Antibody recognition of a helical surface on FliT

The helical site on the Rhodovibrio flagellar protein FliT posed a problem of mixed chemistry. Aliphatic side chains lay among acids and arginines, so an antibody had to cover nonpolar surface without stranding nearby charges. All structures and binding outcomes described here were computed, and none was measured.

Target sequence: MTASSTDSAIDTRLDDLLAEARGIENALAAGHEQDATELETGIQNICTDIAALPRESARTYLPRLQDLTDALDRISGTMRGRLDGLSAELKQHGARKTAVRAYGKAGSTSSTPTGRR

Starting antibody Fv: VH: EVQLVESGGDLVKPGGSLKLSCAASGFLVSRRNMSWVRQTPDKRLEWVATINYKTGDTYYPDTVKGRFTISRDNAKNTLYLQMSSLKSEDTAMYYCTRFINIDIAPLYTPQYWGQGTSVTVSS VL: NIMMTQSPSSLAVSAGEKVTMNCKSSQSVFNEELYIDELAWYQQKPGQSPKLLIYWAEFRYSGVPDRFTGSGSGTDFTLTISSVQTEDLAVYYCHQSLQPGDQTFGGGTKLEIK

Predicted complex (target, then binder):
């Protein structure tokens, strides 16, 4: 109920999201398909909650929030680059529909209102 | 990995025009605030243009306002700096930058810098 | 416009020594909305682009060695290198970004290793 209790929950949520982001980056580096939808939703939710805190409390989370947002940028950029490469290969080979389904999930969440705040 | 690659720097005469490009990869220019920063021959750094990705608002110091225009092409994932009425004091290395972001407020601290493109304004 | 003054303009030290350099702004760079000082430090090694070292006055950017420490608030800021390494040869710049239309760099501090 106290600010300390709320801070502890936000600490855990940030660390869990950072670990999730690292896991996605590692899997992408290994060539596996990934879905960043839960990560993006989790980032949006924690941004809203941090923005509602007293400013002195919110300040302590900003460096990890920056790390998390930067990780999402890298993930999104990697997925965008693979989609562009696969689109070029699919035009050459005619197997377009499979690649579009795999990358459409990640692309559909990248334009959501994360930038509205 | 985030990369910024500037191009279009050249030798131009005073009064001339030049358009610089910054090809971005590892993020979408449509989703991040970006800027141009120049370094003059005496090694001083000077901010010259910013674009807010959300509002489209642009900002310039008085030294270049009215002569420089920052813009982007989201389809090409590319940032531009259109320079006109160039002067000798515009001679510099021009860097493309992307700002840090935390989503909850706009921030204007350059996080990533390109390698720069050189502009020389000389008779 | 917020002016940034760095001191000293240059210094030379032996490897292993502690280095302190200062940055002073003509006005507060404190962002009341986020409760942070919008002051950053950049390192520029010869022939390279600037690299972010410290942001919001005190936070080390990812990958920056812990010998680099930022401190200060309001108008007076300090970059400290606890034990200088030969690869720290660079010019160091401070930068304020409180307003999108008023961003300024200090004149730089050139660090040389004897």

Numbering runs sequentially along each chain. Antibody residues carry HC (heavy chain) or LC (light chain), and residues without a prefix belong to FliT. Each variant was built on the reference, the best design up to that point, and compared with it.

1. HC p.Arg32Asn with LC p.Phe59Ser weakened the predicted interaction. In CDR-H1, HC Arg32 had formed a salt bridge with Asp73, which the short, neutral asparagine only grazed. In CDR-L2, LC Phe59 had rested on Arg59 and Pro63, whereas serine scarcely reached the proline. The neighbouring salt bridge from LC Glu58 to Arg59 also disappeared. The starting design remained the reference.

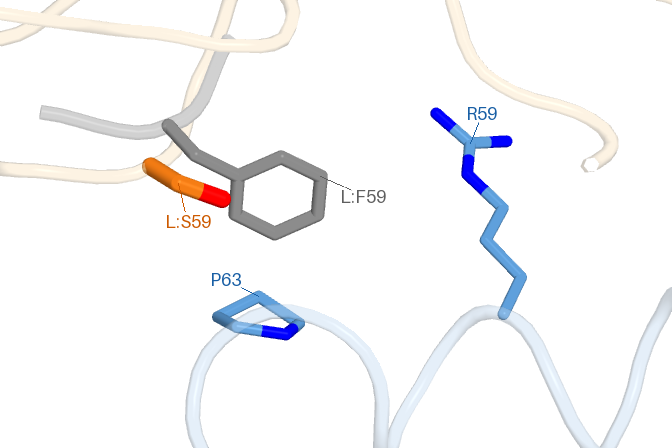
LC p.Phe59Ser beside Arg59 and Pro63, with the old side chain gray, the new one orange and target residues blue. The close-ups each come from a single predicted structure, whose polar contacts are dashed; a bond that most other predictions lack is treated as absent in the text.

2. Following HC p.Arg98Lys, HC p.Ile102Thr, HC p.Ile104Glu and LC p.Phe59Trp, the antibody was predicted to bind far less tightly. No reliable complex emerged. In CDR-H3, HC Arg98 had paired with Asp70 and Asp73, HC Ile102 had covered Leu62, Leu65 and Gln66, and HC Ile104 had met Cys47 and Leu65. Bringing a hydroxyl and a carboxylate to this largely nonpolar patch was plausibly costly, although the other substitutions could have contributed.

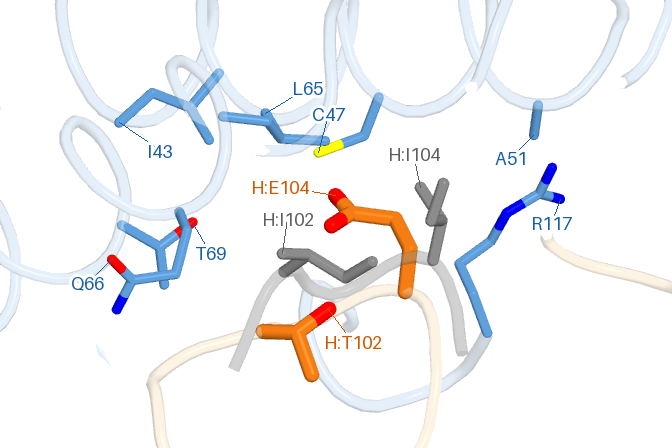
HC p.Ile102Thr and HC p.Ile104Glu, superimposed on the reference pose near Cys47, Leu65 and Gln66.

3. With HC p.Lys54Trp, HC p.Ile102Tyr, LC p.Glu32Tyr and LC p.Trp56Met, binding was expected to be much weaker. The variant's position on FliT was uncertain. HC Lys54 had made no lasting contact, but LC Glu32 had shared a backbone hydrogen bond with Arg55, and LC Trp56 had lain against Leu62 and Pro63. Methionine lacked that broad ring, while tyrosine may have fitted poorly in the space of HC Ile102.

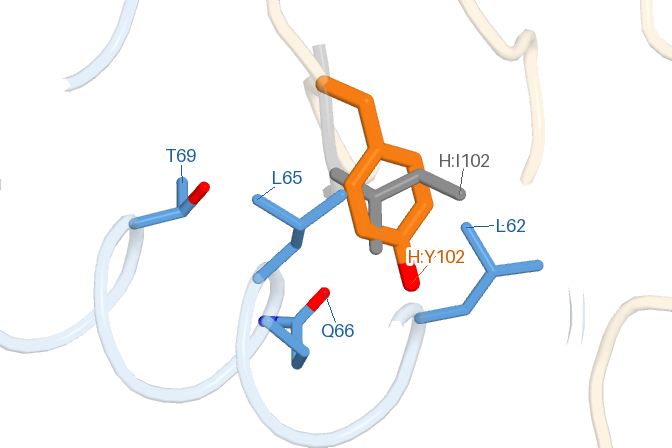
HC p.Ile102Tyr among Leu62, Leu65, Gln66 and Thr69.

4. The model suggested that HC p.Ile102Gly with LC p.Leu34Gln left affinity far lower, and it gave no dependable pose. Both original side chains had pressed against Leu62. Glycine removed one and glutamine made the other polar, probably stripping that leucine of hydrophobic cover.

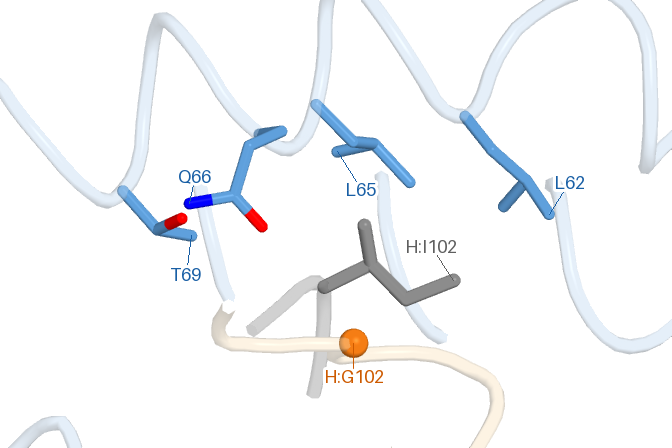
HC p.Ile102Gly beside Leu62, Leu65, Gln66 and Thr69.

5. LC p.Glu32Ile with LC p.Trp56Asp greatly weakened predicted binding. The complex could not be placed with confidence. A backbone bond such as that between LC Glu32 and Arg55 could in principle survive a new side chain. Suspicion therefore fell more on aspartate, a small, charged substitute for the ring covering Leu62 and Pro63.

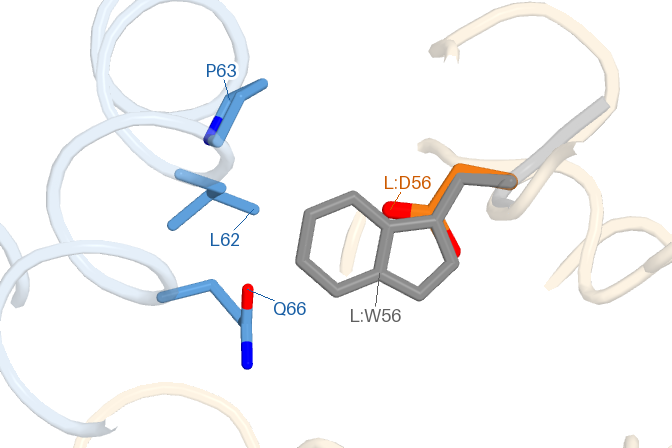
LC p.Trp56Asp, superimposed on the reference pose near Leu62, Pro63 and Gln66.

6. In the modelled complex, the variant with HC p.Tyr53Asn and HC p.Lys54Glu bound about as favorably as the reference. Neither CDR-H2 position held a steady contact before or after, which probably explained why ring loss and charge reversal were tolerated. The substitutions were not retained.

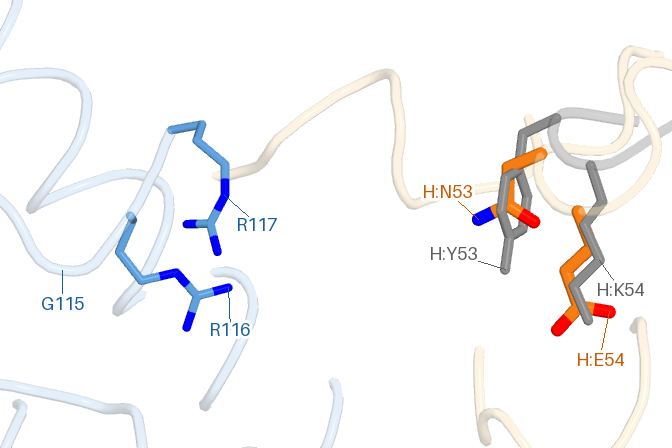
HC p.Tyr53Asn and HC p.Lys54Glu with Gly115, Arg116 and Arg117.

7. HC p.Ile100Thr with LC p.Tyr35Asn sharply weakened the predicted interaction. Threonine only brushed Gln66, against which HC Ile100 had packed. In CDR-L1, LC Tyr35 had spanned Arg55, Glu56 and Arg59, with a backbone hydrogen bond to the last. Asparagine kept Arg55 and bonded to the Leu53 backbone, but the antibody shifted. LC Asp37 gained a salt bridge with Arg55, while HC Arg98 lost Asp70, HC Ile102 exchanged Gln66 for Cys47, and HC Ile104 exchanged Leu65 for Thr48. The new contacts apparently could not replace the original fit.

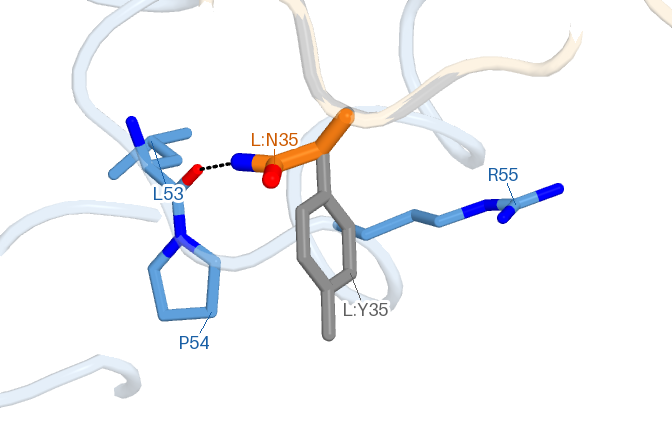
LC p.Tyr35Asn near Leu53, Pro54 and Arg55, with the reference superimposed on the variant's pose.

8. Following HC p.Lys54His and LC p.Ile36Glu, predicted binding was far looser, with no trustworthy pose. HC Lys54 had already tolerated one replacement, making the loss of LC Ile36, which packed against Arg59, the likelier cause. Glutamate offered a complementary charge but gave up nonpolar bulk and joined an already acidic loop.

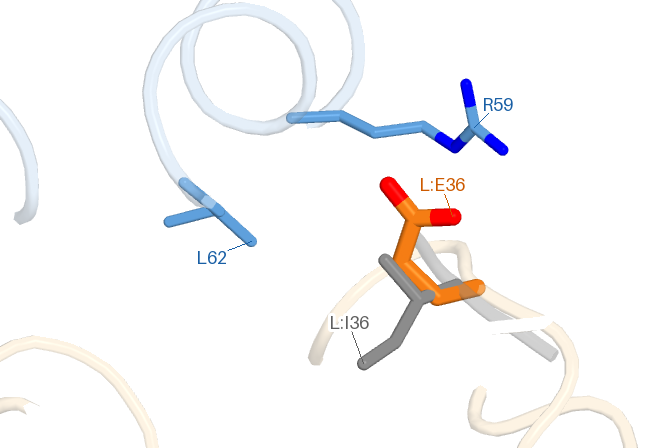
LC p.Ile36Glu, superimposed on the reference pose near Arg59 and Leu62.

9. With HC p.Asp103Val, HC p.Ile104Val, LC p.Tyr35Lys and LC p.Ile36Ala, the antibody was expected to bind much less tightly. No convincing arrangement was found. HC Asp103 had merely skirted Ile43 and Cys47, but the remaining substitutions trimmed the side chain meeting Cys47 and Leu65 and removed packing surface around Arg59. Lysine may also have been repelled by Arg55 and Arg59.

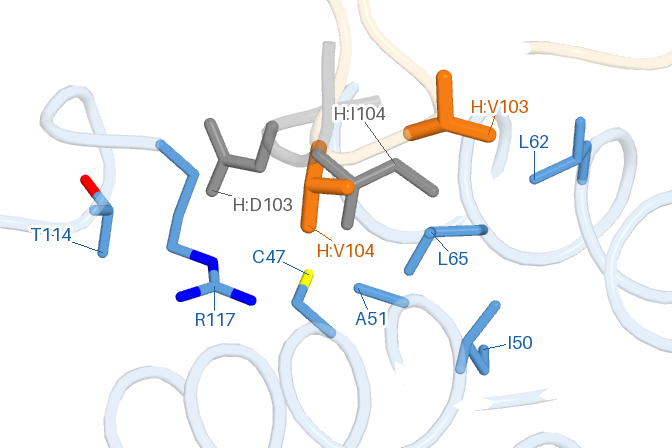
HC p.Asp103Val and HC p.Ile104Val, superimposed on the reference pose near Cys47, Ala51 and Leu65.

10. The model suggested that HC p.Ile100Leu with LC p.Phe59Val left affinity higher than before. Leucine preserved the packing on Gln66, and valine retained Pro63 while giving up Arg59. Both positions stayed hydrophobic, but the contacts did not explain the gain. This variant became the reference.

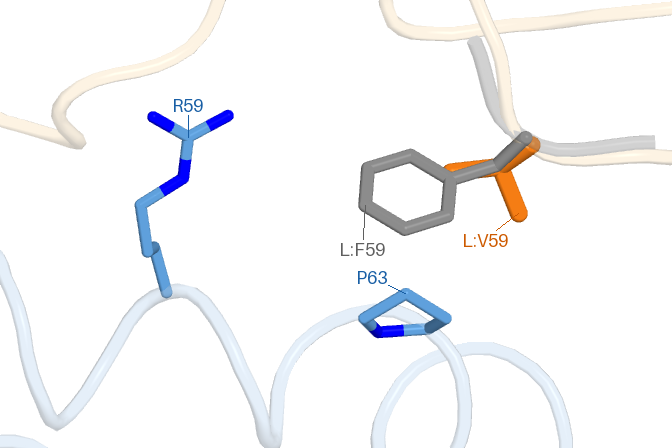
LC p.Phe59Val beside Arg59 and Pro63.

11. HC p.Asp103Arg with HC p.Leu107Val strengthened predicted binding. HC Asp103 had only grazed Cys47 and Thr69, whereas arginine packed against both and against Ile43, suggesting that its long side chain supplied useful reach. HC position 107 stayed clear of FliT. Elsewhere, HC Arg32 gained a salt bridge with Asp70, while HC Arg98 lost Asp73, HC Ile102 lost Leu65 and HC Tyr112 lost its hydrogen bond to Asp70. Both substitutions were carried forward.

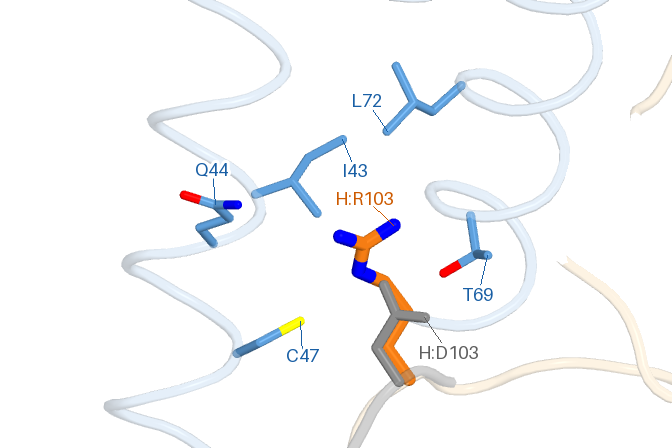
HC p.Asp103Arg among Ile43, Gln44, Cys47, Thr69 and Leu72.

12. In the calculations, the variant with LC p.Ile36Lys and LC p.Tyr61Lys bound far less favorably than the reference and lacked a reliable pose. LC Ile36 had by then only lightly touched Arg59 and Leu62, as had LC Tyr61 with Asp70. Such faint contacts hardly explained the loss. Since glutamate, alanine and lysine at LC position 36 all accompanied steep declines, the isoleucine may have supported its loop's shape.

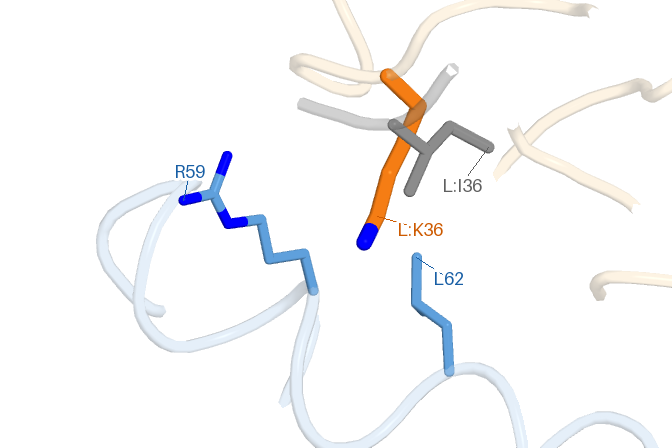
LC p.Ile36Lys beside Arg59 and Leu62.

13. HC p.Asn52Asp, HC p.Phe99Asn, LC p.Glu33Arg and LC p.Val59Phe together strengthened the predicted interaction. Neither HC position engaged FliT steadily before or after, LC position 33 still only brushed Arg55, and the restored phenylalanine met Pro63 as valine had. The new contacts arose elsewhere: HC Arg31 formed a salt bridge with Glu40, and the HC Ala75 backbone hydrogen-bonded to Arg80. The benefit was possibly indirect and could not be assigned to any one substitution. All four entered the reference.

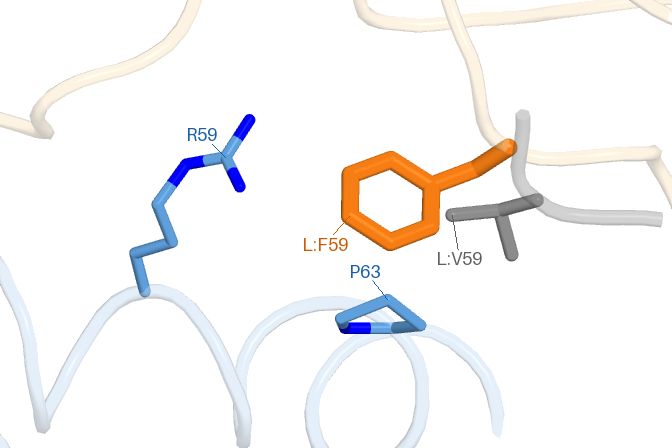
LC p.Val59Phe beside Arg59 and Pro63.

14. Following HC p.Ile102Trp and HC p.Gln111Arg, the antibody was predicted to bind much less tightly, with its pose unresolved. HC Ile102 had packed against Leu62 and Gln66, and HC Gln111 had hydrogen-bonded to Asp70. Arginine could in principle pair with that acid, so tryptophan was the stronger suspect. Smaller, polar and aromatic replacements at HC position 102 had all fared badly, suggesting a close steric fit, though none was tested alone.

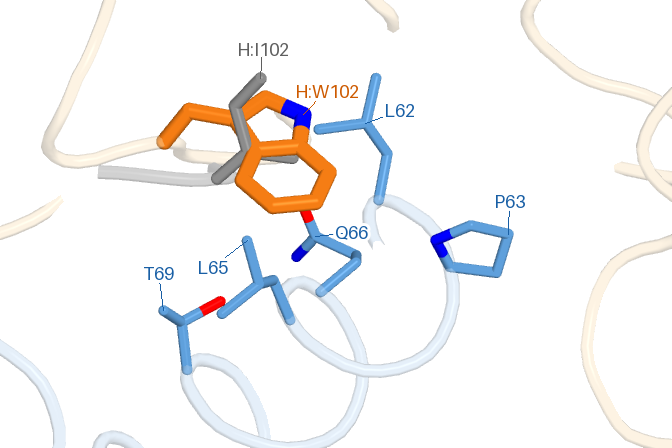
HC p.Ile102Trp among Leu62, Pro63, Leu65, Gln66 and Thr69.

15. With HC p.Phe27Leu and HC p.Arg32Ser, the antibody was expected to bind about as tightly. Leucine skimmed Asp73 and Gly77 as phenylalanine had. Serine surrendered the salt bridges to Asp70 and Asp73, and HC Ile102 lost Leu62. New packing of HC Val2 on Arg74, HC Leu28 on Gly77 and HC Asn77 on Arg80 may have compensated. HC Arg32 thus appeared dispensable in this setting, but the reference was unchanged.

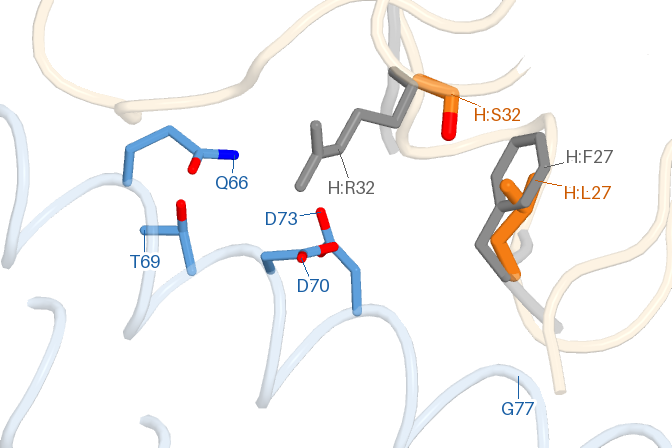
HC p.Phe27Leu and HC p.Arg32Ser near Asp70, Asp73 and Gly77.

16. The model suggested that HC p.Leu100Ile, HC p.Asn101Tyr, LC p.Tyr55Met and LC p.Glu58Lys left affinity far lower. Isoleucine still met Gln66. Tyrosine kept the packing of HC Asn101 on Thr69, but the backbone hydrogen bond moved there from Gln66. The framework methionine packed on Pro63 and Gln66, where LC Tyr55 had only grazed Pro63. Lysine abolished the LC Glu58 salt bridge with Arg59 and may have repelled that arginine. HC Arg31 also lost Glu40, HC Arg32 lost Asp70 and HC Ala75 lost Arg80. Gains elsewhere, including HC Arg98 pairing again with Asp73, apparently fell short, and the variant was set aside.

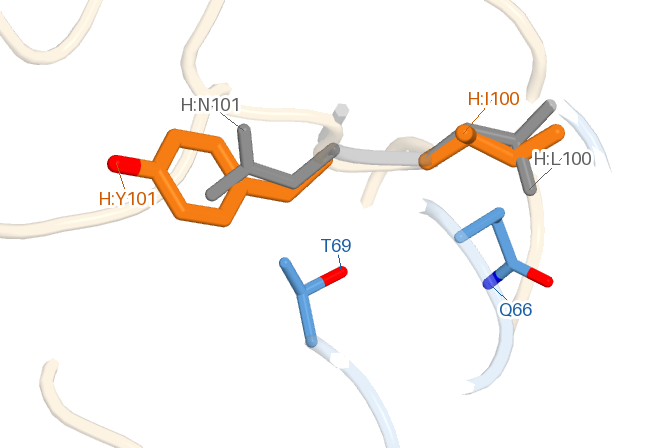
HC p.Leu100Ile and HC p.Asn101Tyr beside Gln66 and Thr69.

Variant 13 was the best design overall, predicted to bind far better than the start through a confidently modelled interface. It carried HC p.Asn52Asp, HC p.Phe99Asn, HC p.Ile100Leu, HC p.Asp103Arg, HC p.Leu107Val and LC p.Glu33Arg.

Final antibody Fv: VH: EVQLVESGGDLVKPGGSLKLSCAASGFLVSRRNMSWVRQTPDKRLEWVATIDYKTGDTYYPDTVKGRFTISRDNAKNTLYLQMSSLKSEDTAMYYCTRNLNIRIAPVYTPQYWGQGTSVTVSS VL: NIMMTQSPSSLAVSAGEKVTMNCKSSQSVFNERLYIDELAWYQQKPGQSPKLLIYWAEFRYSGVPDRFTGSGSGTDFTLTISSVQTEDLAVYYCHQSLQPGDQTFGGGTKLEIK

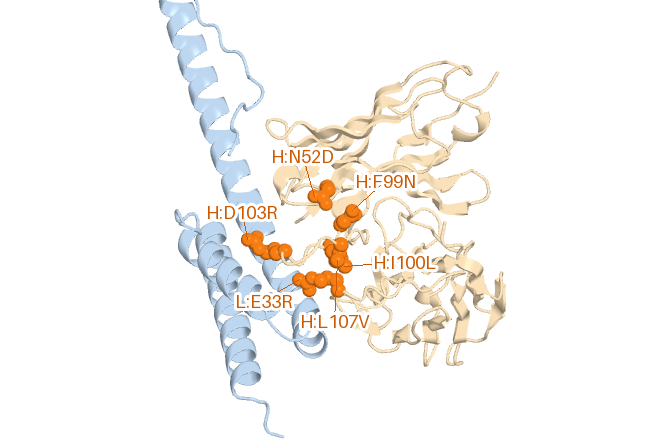
The final complex, with FliT pale blue, the antibody pale orange and side chains differing from the start as orange spheres.

The predictions favored close hydrophobic cover of the FliT helices: HC Leu100 on Gln66, HC Ile102 and LC Leu34 on Leu62, HC Ile104 on Cys47, Ala51 and Leu65, and LC Trp56 with phenylalanine or valine at LC position 59 on Pro63. They also favored the long HC Arg103 reaching Ile43, the LC Tyr35 ring beside Arg55 and Arg59, and the retention of LC Ile36. Complementary polar groups completed the interface, with HC Arg31 facing Glu40, HC Arg98 and HC Gln111 facing Asp70, and LC Glu58 facing Arg59. Although every substitution was tested in combination, the predictions argued against shrinking the packing residues or making them polar, placing aromatic bulk at HC position 102, and setting lysine near Arg59.